The target is a transcription factor TFIIB cyclin-like domain-containing protein from apple (Malus domestica), possibly a single domain of the full protein. The site comprises helical surfaces and adjoining loops, and the binder is a 124-residue nanobody, numbered sequentially rather than by an antibody scheme. All structures are modeled, so every binding effect is a prediction, not a measurement.

Target sequence: MVKVLKEELELGSKATDAGDLWRRYCSNLGMNSIQDRRAVEETLKNLVKLDIRRSPTSVVAAVLYMIVKLASNGKTVEDVQQETGAAVGTIKSTYKEIYLYSSTIIPNWYCKYLEDLKKLNSH

Starting nanobody: QVQLVESGGGLVQAGDSLTLSCAASGRTSSISRMGWFRQHPGKEREFVASISWWVDVTYYADSVKGRFTISRDDVKNMVYLQMNSLKPEDTAVYYCAASEWFTARLGPEDFDYWGQGTQVTVSS

Predicted complex (target, then binder):
Amino acid sequence: MVKVLKEELELGSKATDAGDLWRRYCSNLGMNSIQDRRAVEETLKNLVKLDIRRSPTSVVAAVLYMIVKLASNGKTVEDVQQETGAAVGTIKSTYKEIYLYSSTIIPNWYCKYLEDLKKLNSH
Amino acid sequence: QVQLVESGGGLVQAGDSLTLSCAASGRTSSISRMGWFRQHPGKEREFVASISWWVDVTYYADSVKGRFTISRDDVKNMVYLQMNSLKPEDTAVYYCAASEWFTARLGPEDFDYWGQGTQVTVSS
């Protein structure tokens, strides 16, 4: 009873619902920079232009998994499962599908940003 | 699983504006996108506009670009179609539709849930 009411109130009380949810996932997965969050958003925008035929939860989880791998921040597919609720098998199969489009969906500026960060950290 | 209810249809004059509303209820977390289709008398349903639920990506049929604007209110689970500069050719039954899939396809077969439709009549 209380759990169901709380879930309904959280959905009704937020300034956004689906958009706010992926931003919360980003924070909990260590994507605190505006660049990481922009990369997730732009990748999702590029994906909605494709025919993926997967649930939105699966696609968001797979994108988060893709970005944590690029950023090398130590998060695992199990961490993505814990945050999103998507099963590991679903995350991996959806990731495999969207990986075929990675050069199209991931913003070029983000790859350059990560290279510049690694260059700074090498000092 | 998802129920859609349209409102806001009616009879207007050419050049007028009208706003259609669609309320979504049920398992709305499964929605990937929502949109509007219309059906002219004796014709098949045709795409009008769509909006992605998780990001702000919109699509419009060429016949309505610049005149119609689709928008959403995430808090109320509402989608709106603002129709400006209405023409007699816009006379149709307008249907709200929703899809669970991350897809760019815009055919009626690519949407999973449908409202009952609301009549829009534009007199000359």

At the outset, binder W54 in CDR2 rests on target A18, L21, P56 and V60, while CDR3 runs along the target loop from L50 to R54. Each round alters the template, the best design so far. Replacements always refer to the binder.

In round 1, the model indicates that V55->A/R105->G likely diminishes binding greatly. V55 in CDR2 had rested on target L44, K45 and V48, and R105 in CDR3 had formed a salt bridge with target D51. The variant has no reliable pose, plausibly because it gives up both nonpolar bulk and a charge pair.

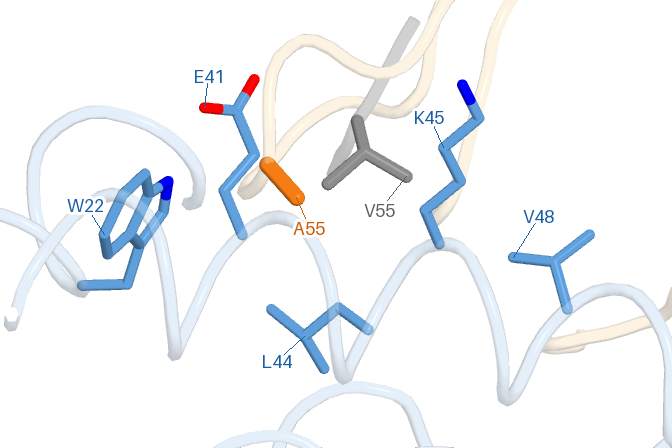
V55->A beside target L44, K45 and V48, with the old side chain gray, the new one orange and target residues blue. These views use one predicted model apiece and draw its polar contacts as dashes; the text follows the consensus of the predictions, so the two can differ.

In round 2, F102->N/D110->N in CDR3 appears neutral for predicted binding, and the template stays. F102 had nestled among target L47, V48, I52, P56 and V59. Asparagine keeps V48 and hydrogen-bonds to the backbone of target V48 and L50, while position 110 loses a marginal contact with target R53. The pose shifts, moving binder W54 toward target L47 and V48, which may offset the lost ring.

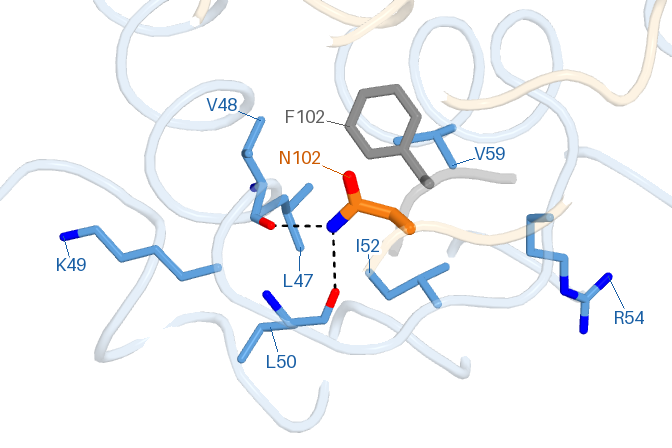
F102->N with target V48, L50 and I52.

In round 3, the S99->E/A104->R variant is dropped, with far weaker predicted binding. In CDR3, S99 had no stable target contact, while A104 lay against target K49 and bonded to the L50 backbone. Arginine may be too large and too positive beside K49, but no dependable pose emerges to confirm this.

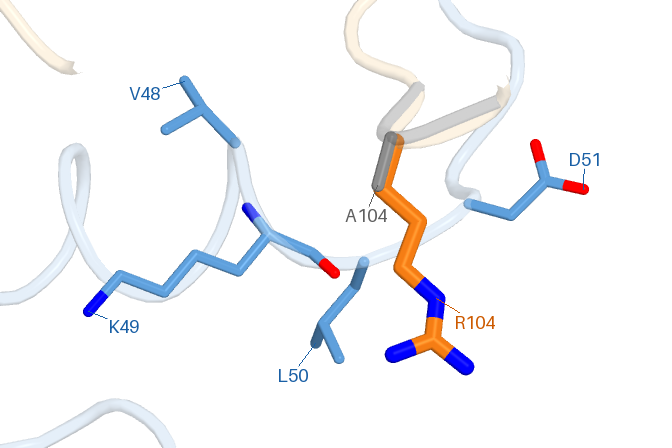
A104->R overlaid on the template pose, near target K49, L50 and D51.

In round 4, the computed effect of V55->W/T103->V is strongly detrimental. Tryptophan may crowd the target L44/K45 surface, and valine lacks the hydroxyl with which CDR3's T103 could hydrogen-bond to target D51. The model cannot place this variant with confidence.

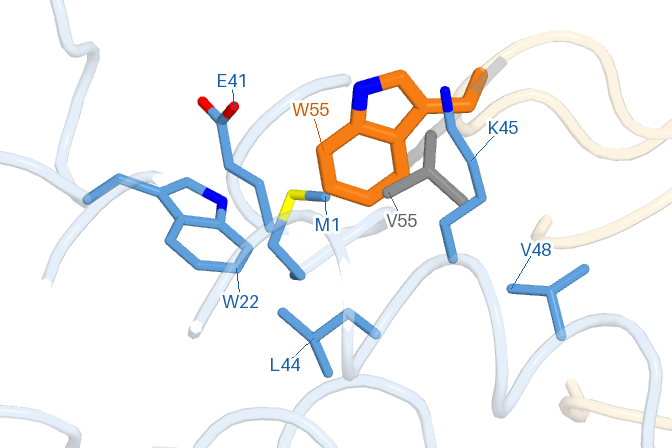
V55->W near target W22, L44 and K45.

In round 5, the binder bearing S32->R/D56->N is predicted to fall far below the template. S32 in CDR1 had touched target P56, and D56 in CDR2 had grazed target K45. Arginine may not fit against the proline, and asparagine removes a charge complementary to K45, though the uncertain pose leaves both ideas untested.

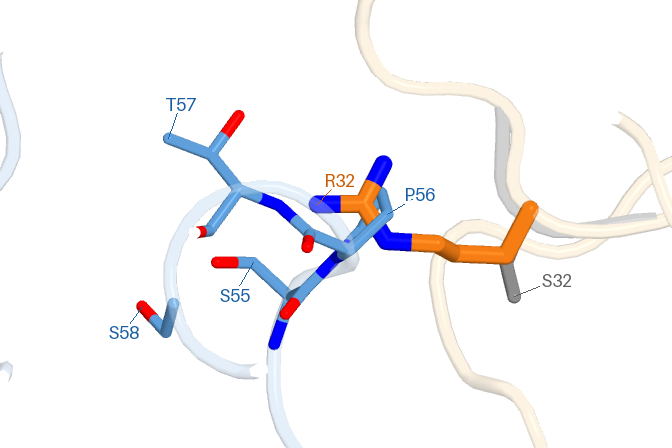
S32->R overlaid on the template pose, near target S55, P56 and T57.

In round 6, applying S29->L/A104->G should strengthen modeled binding, and this variant becomes the template. In CDR1, S29 only brushed target P56, whereas leucine makes a hydrophobic contact with target L21. G104 gives up the K49 contact but bonds to the backbone of target V48 as well as L50, perhaps because glycine permits a closer approach. Binder S52 also takes over from V55 in touching target V48.

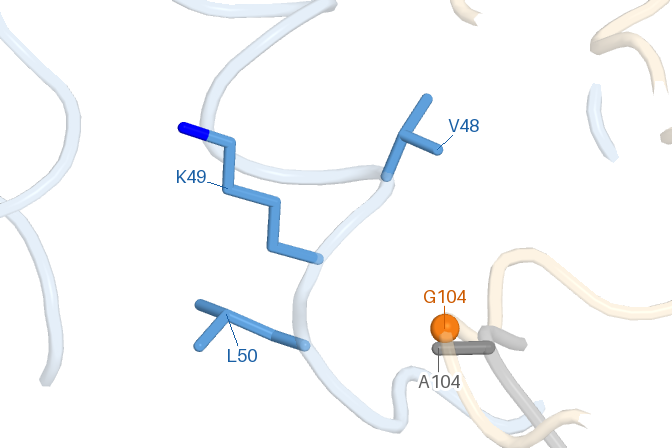
A104->G beside target V48, K49 and L50.

In round 7, V55->F/W101->Y likely diminishes binding sharply, according to the model. F55 adds target W22 and V48 to its contacts, but binder W54 loses a backbone hydrogen bond to W22. In CDR3, Y101 keeps target R53 and loses R54. The larger residue at 55 may disturb its neighbor, so added contact need not mean a better fit.

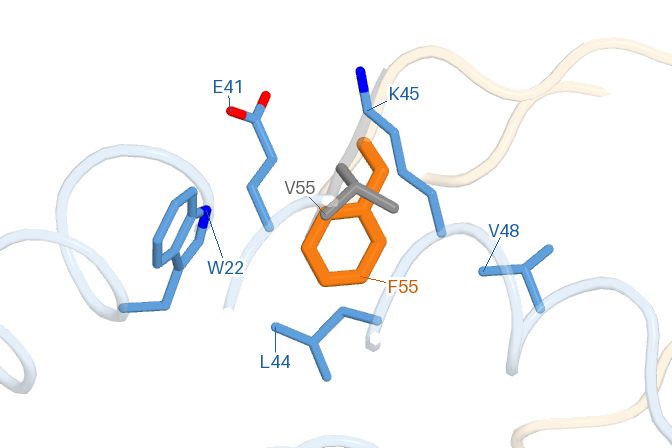
V55->F among target W22, L44, K45 and V48.

In round 8, L29->F/F102->L appears to compromise predicted binding severely, and no reliable pose is found. The pair alters both the contact with target L21 and the ring lying among target L47, V48, P56 and V59. Preserving hydrophobic character is evidently not enough.

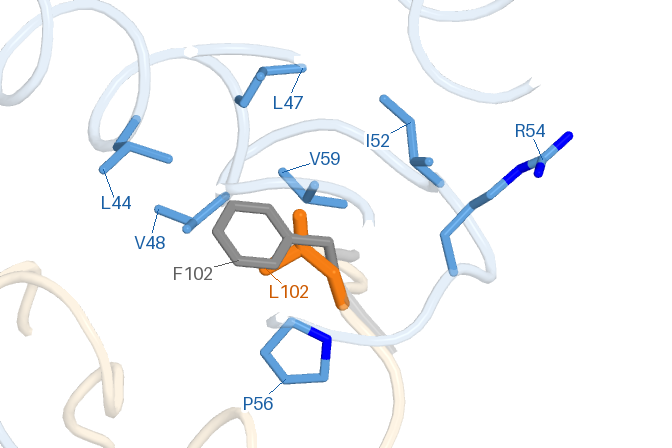
F102->L near target L47, V48, P56 and V59.

In round 9, the E100->L/T103->G variant in CDR3 is predicted to bind better and is kept as the template. Position 100 only skims target R54, S55 and P56, before and after. G103 gives up threonine's hydrogen bond to target D51 and takes over F102's backbone bond to target I52, while F102 now reaches target L44. Glycine's flexibility may let the ring settle deeper, although neither replacement is tested alone.

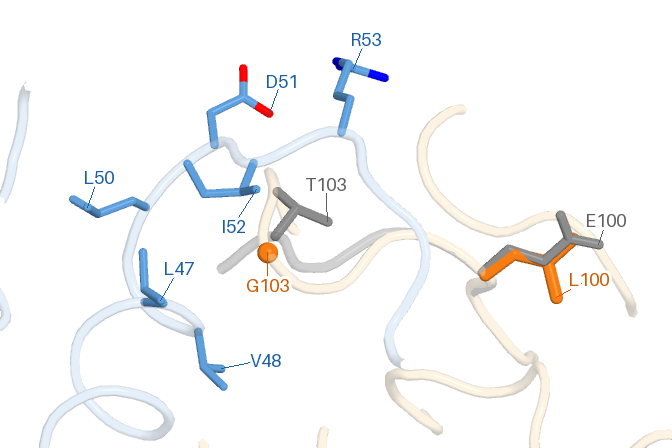
T103->G and E100->L, with target D51, I52 and R53.

In round 10, the modeled effect of F102->S/G103->D is strongly detrimental. Serine keeps target V59 and the backbone bond to R54, but abandons L44, L47, V48 and P56. D103 trades the backbone bond to target I52 for a salt bridge with R53, which also places it near the like-charged D51. The new ion pair apparently cannot repay these costs.

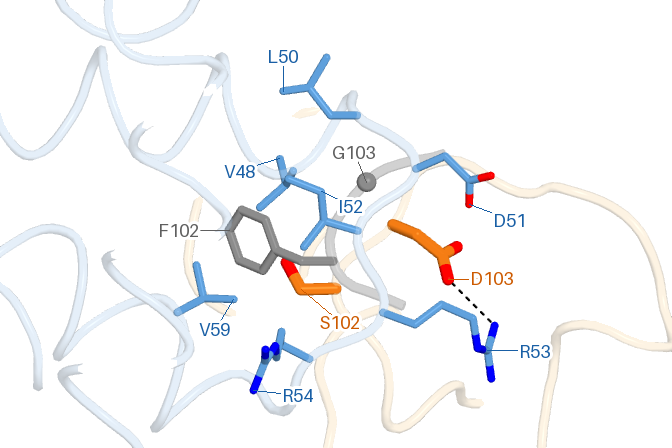
F102->S and G103->D near target D51, I52, R53 and V59.

In round 11, a binder bearing L29->F/F102->L, now built on the newer template, is computed to underperform it by a wide margin. The same contacts are at stake as in round 8, plus that of F102 with target L44, and the pose is again unresolved.

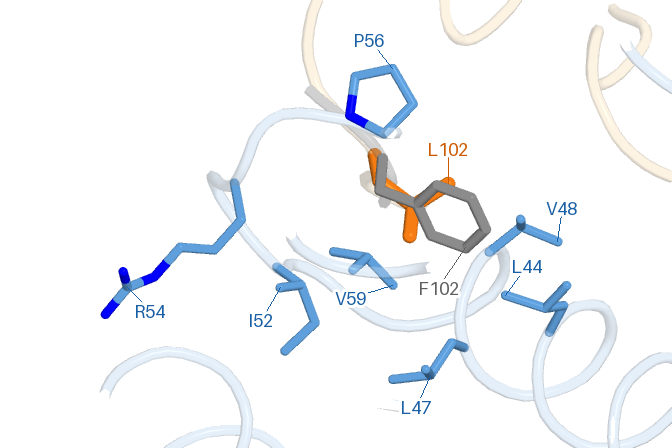
F102->L near target L44, L47, V48 and V59.

In round 12, applying W101->R/D110->Y should weaken predicted binding. W101 had lain against target R53 and R54, an arrangement that suits an aromatic ring, whereas R101 brings positive charge close to R53. Tyrosine also removes the salt bridge that D110 makes with R53 in this template. Both changes plausibly work against this basic patch.

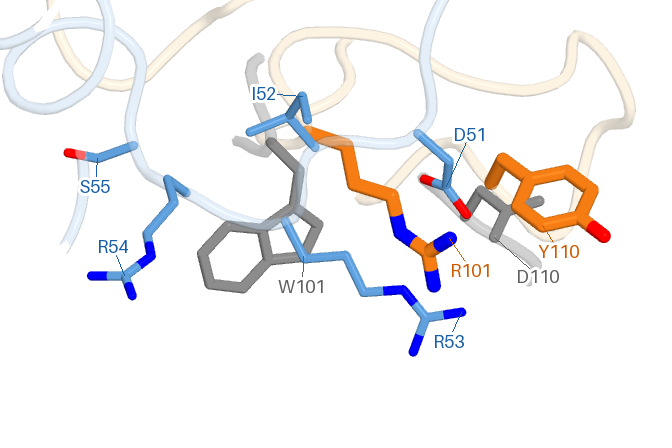
W101->R and D110->Y near target R53 and R54.

In round 13, the model suggests that L29->F/S52->M diminishes binding. F29 loses leucine's contact with target L21 and finds no lasting substitute. In CDR2, M52 touches target V48 as serine did, and binder Y59 joins it. The lost L21 contact is a plausible cause, and may also contribute in rounds 8 and 11.

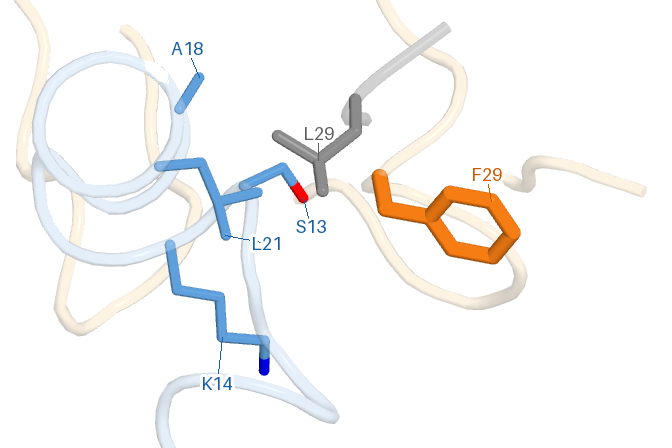
L29->F near target A18 and L21.

In round 14, F102->H/G103->K appears to compromise modeled binding heavily, leaving no trustworthy pose. Histidine offers a smaller, more polar ring to the hollow around target L47 and V59. Lysine replaces the glycine bonded to target I52 and may be repelled by nearby R53.

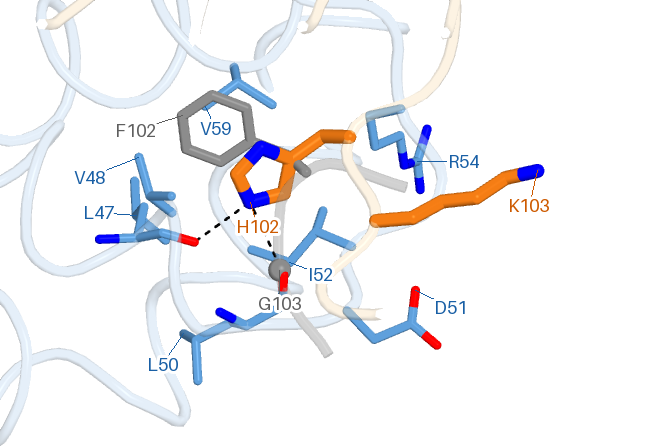
F102->H and G103->K near target L47, I52, R54 and V59.

In round 15, the S52->A/W101->Y variant shows neither gain nor loss in predicted binding and is not adopted. Alanine preserves the contact with target V48, and tyrosine retains target R53 but not R54. Tyrosine thus seems tolerable, which points toward V55->F as the larger liability in round 7.

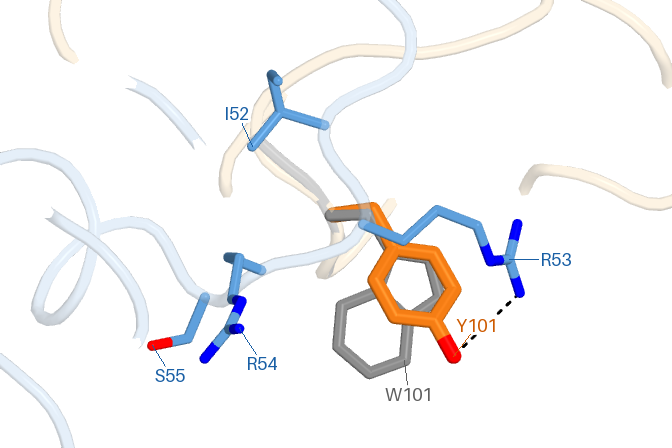
W101->Y beside target R53 and R54.

In round 16, the computed effect of S52->G/F102->W is strongly favorable, and both replacements are retained. W102 keeps all of phenylalanine's contacts, extends to target V60, hydrogen-bonds to the L44 backbone and regains the backbone bond with I52. G52 lets go of target V48, and binder S32 leaves P56. The indole, with its larger surface and hydrogen-bond donor, is the likelier source of the gain, though glycine may contribute.

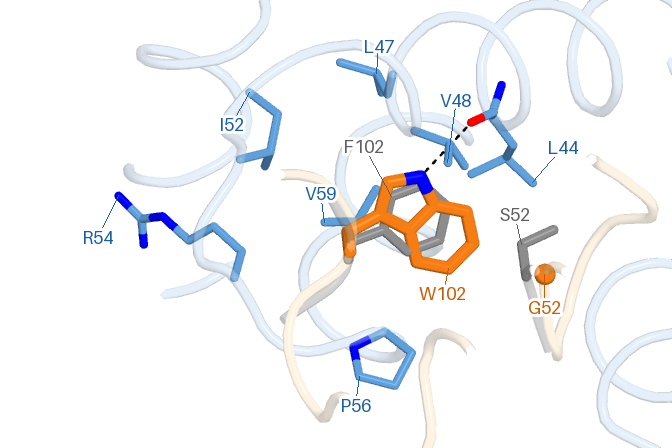
F102->W and S52->G, with target L44, L47, I52 and V59.

This variant is the best overall, with a confidently modeled interface and far better predicted binding than the start. It carries S29->L/S52->G/E100->L/F102->W/T103->G/A104->G.

Final nanobody: QVQLVESGGGLVQAGDSLTLSCAASGRTLSISRMGWFRQHPGKEREFVASIGWWVDVTYYADSVKGRFTISRDDVKNMVYLQMNSLKPEDTAVYYCAASLWWGGRLGPEDFDYWGQGTQVTVSS

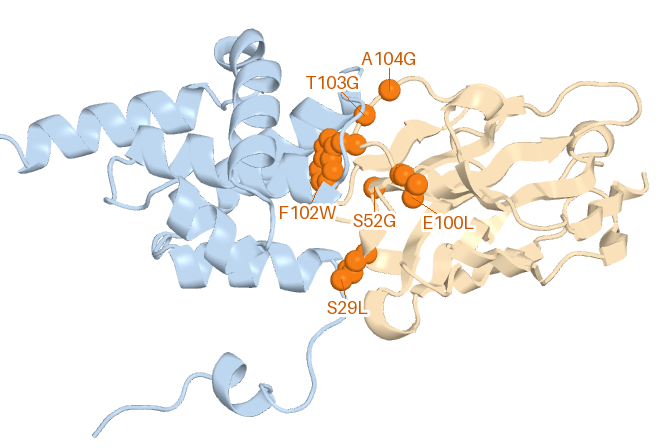
The final complex, with the target pale blue, the binder pale orange and side chains that differ from the start as orange spheres.

For this target, the predictions favor tryptophan at binder position 102, filling the hollow formed by target L44, L47, V48, P56, V59 and V60. Glycines at 103 and 104 suit backbone pairing with target I52 and L50. Leucine at 29 and the untested W54 cover target A18 and L21, while valine at 55 fits against L44 and K45. Target R53 is best met by an aromatic residue at 101, with aspartate kept at 110.

The predictions disfavor alanine or large aromatics at 55, phenylalanine at 29, arginine at 32, and charged residues at 101, 103 or 104. Leucine, serine and histidine at 102 also fare poorly, although asparagine is tolerated in a shifted pose. Because every replacement is made as one of a pair, each of these preferences remains an inference.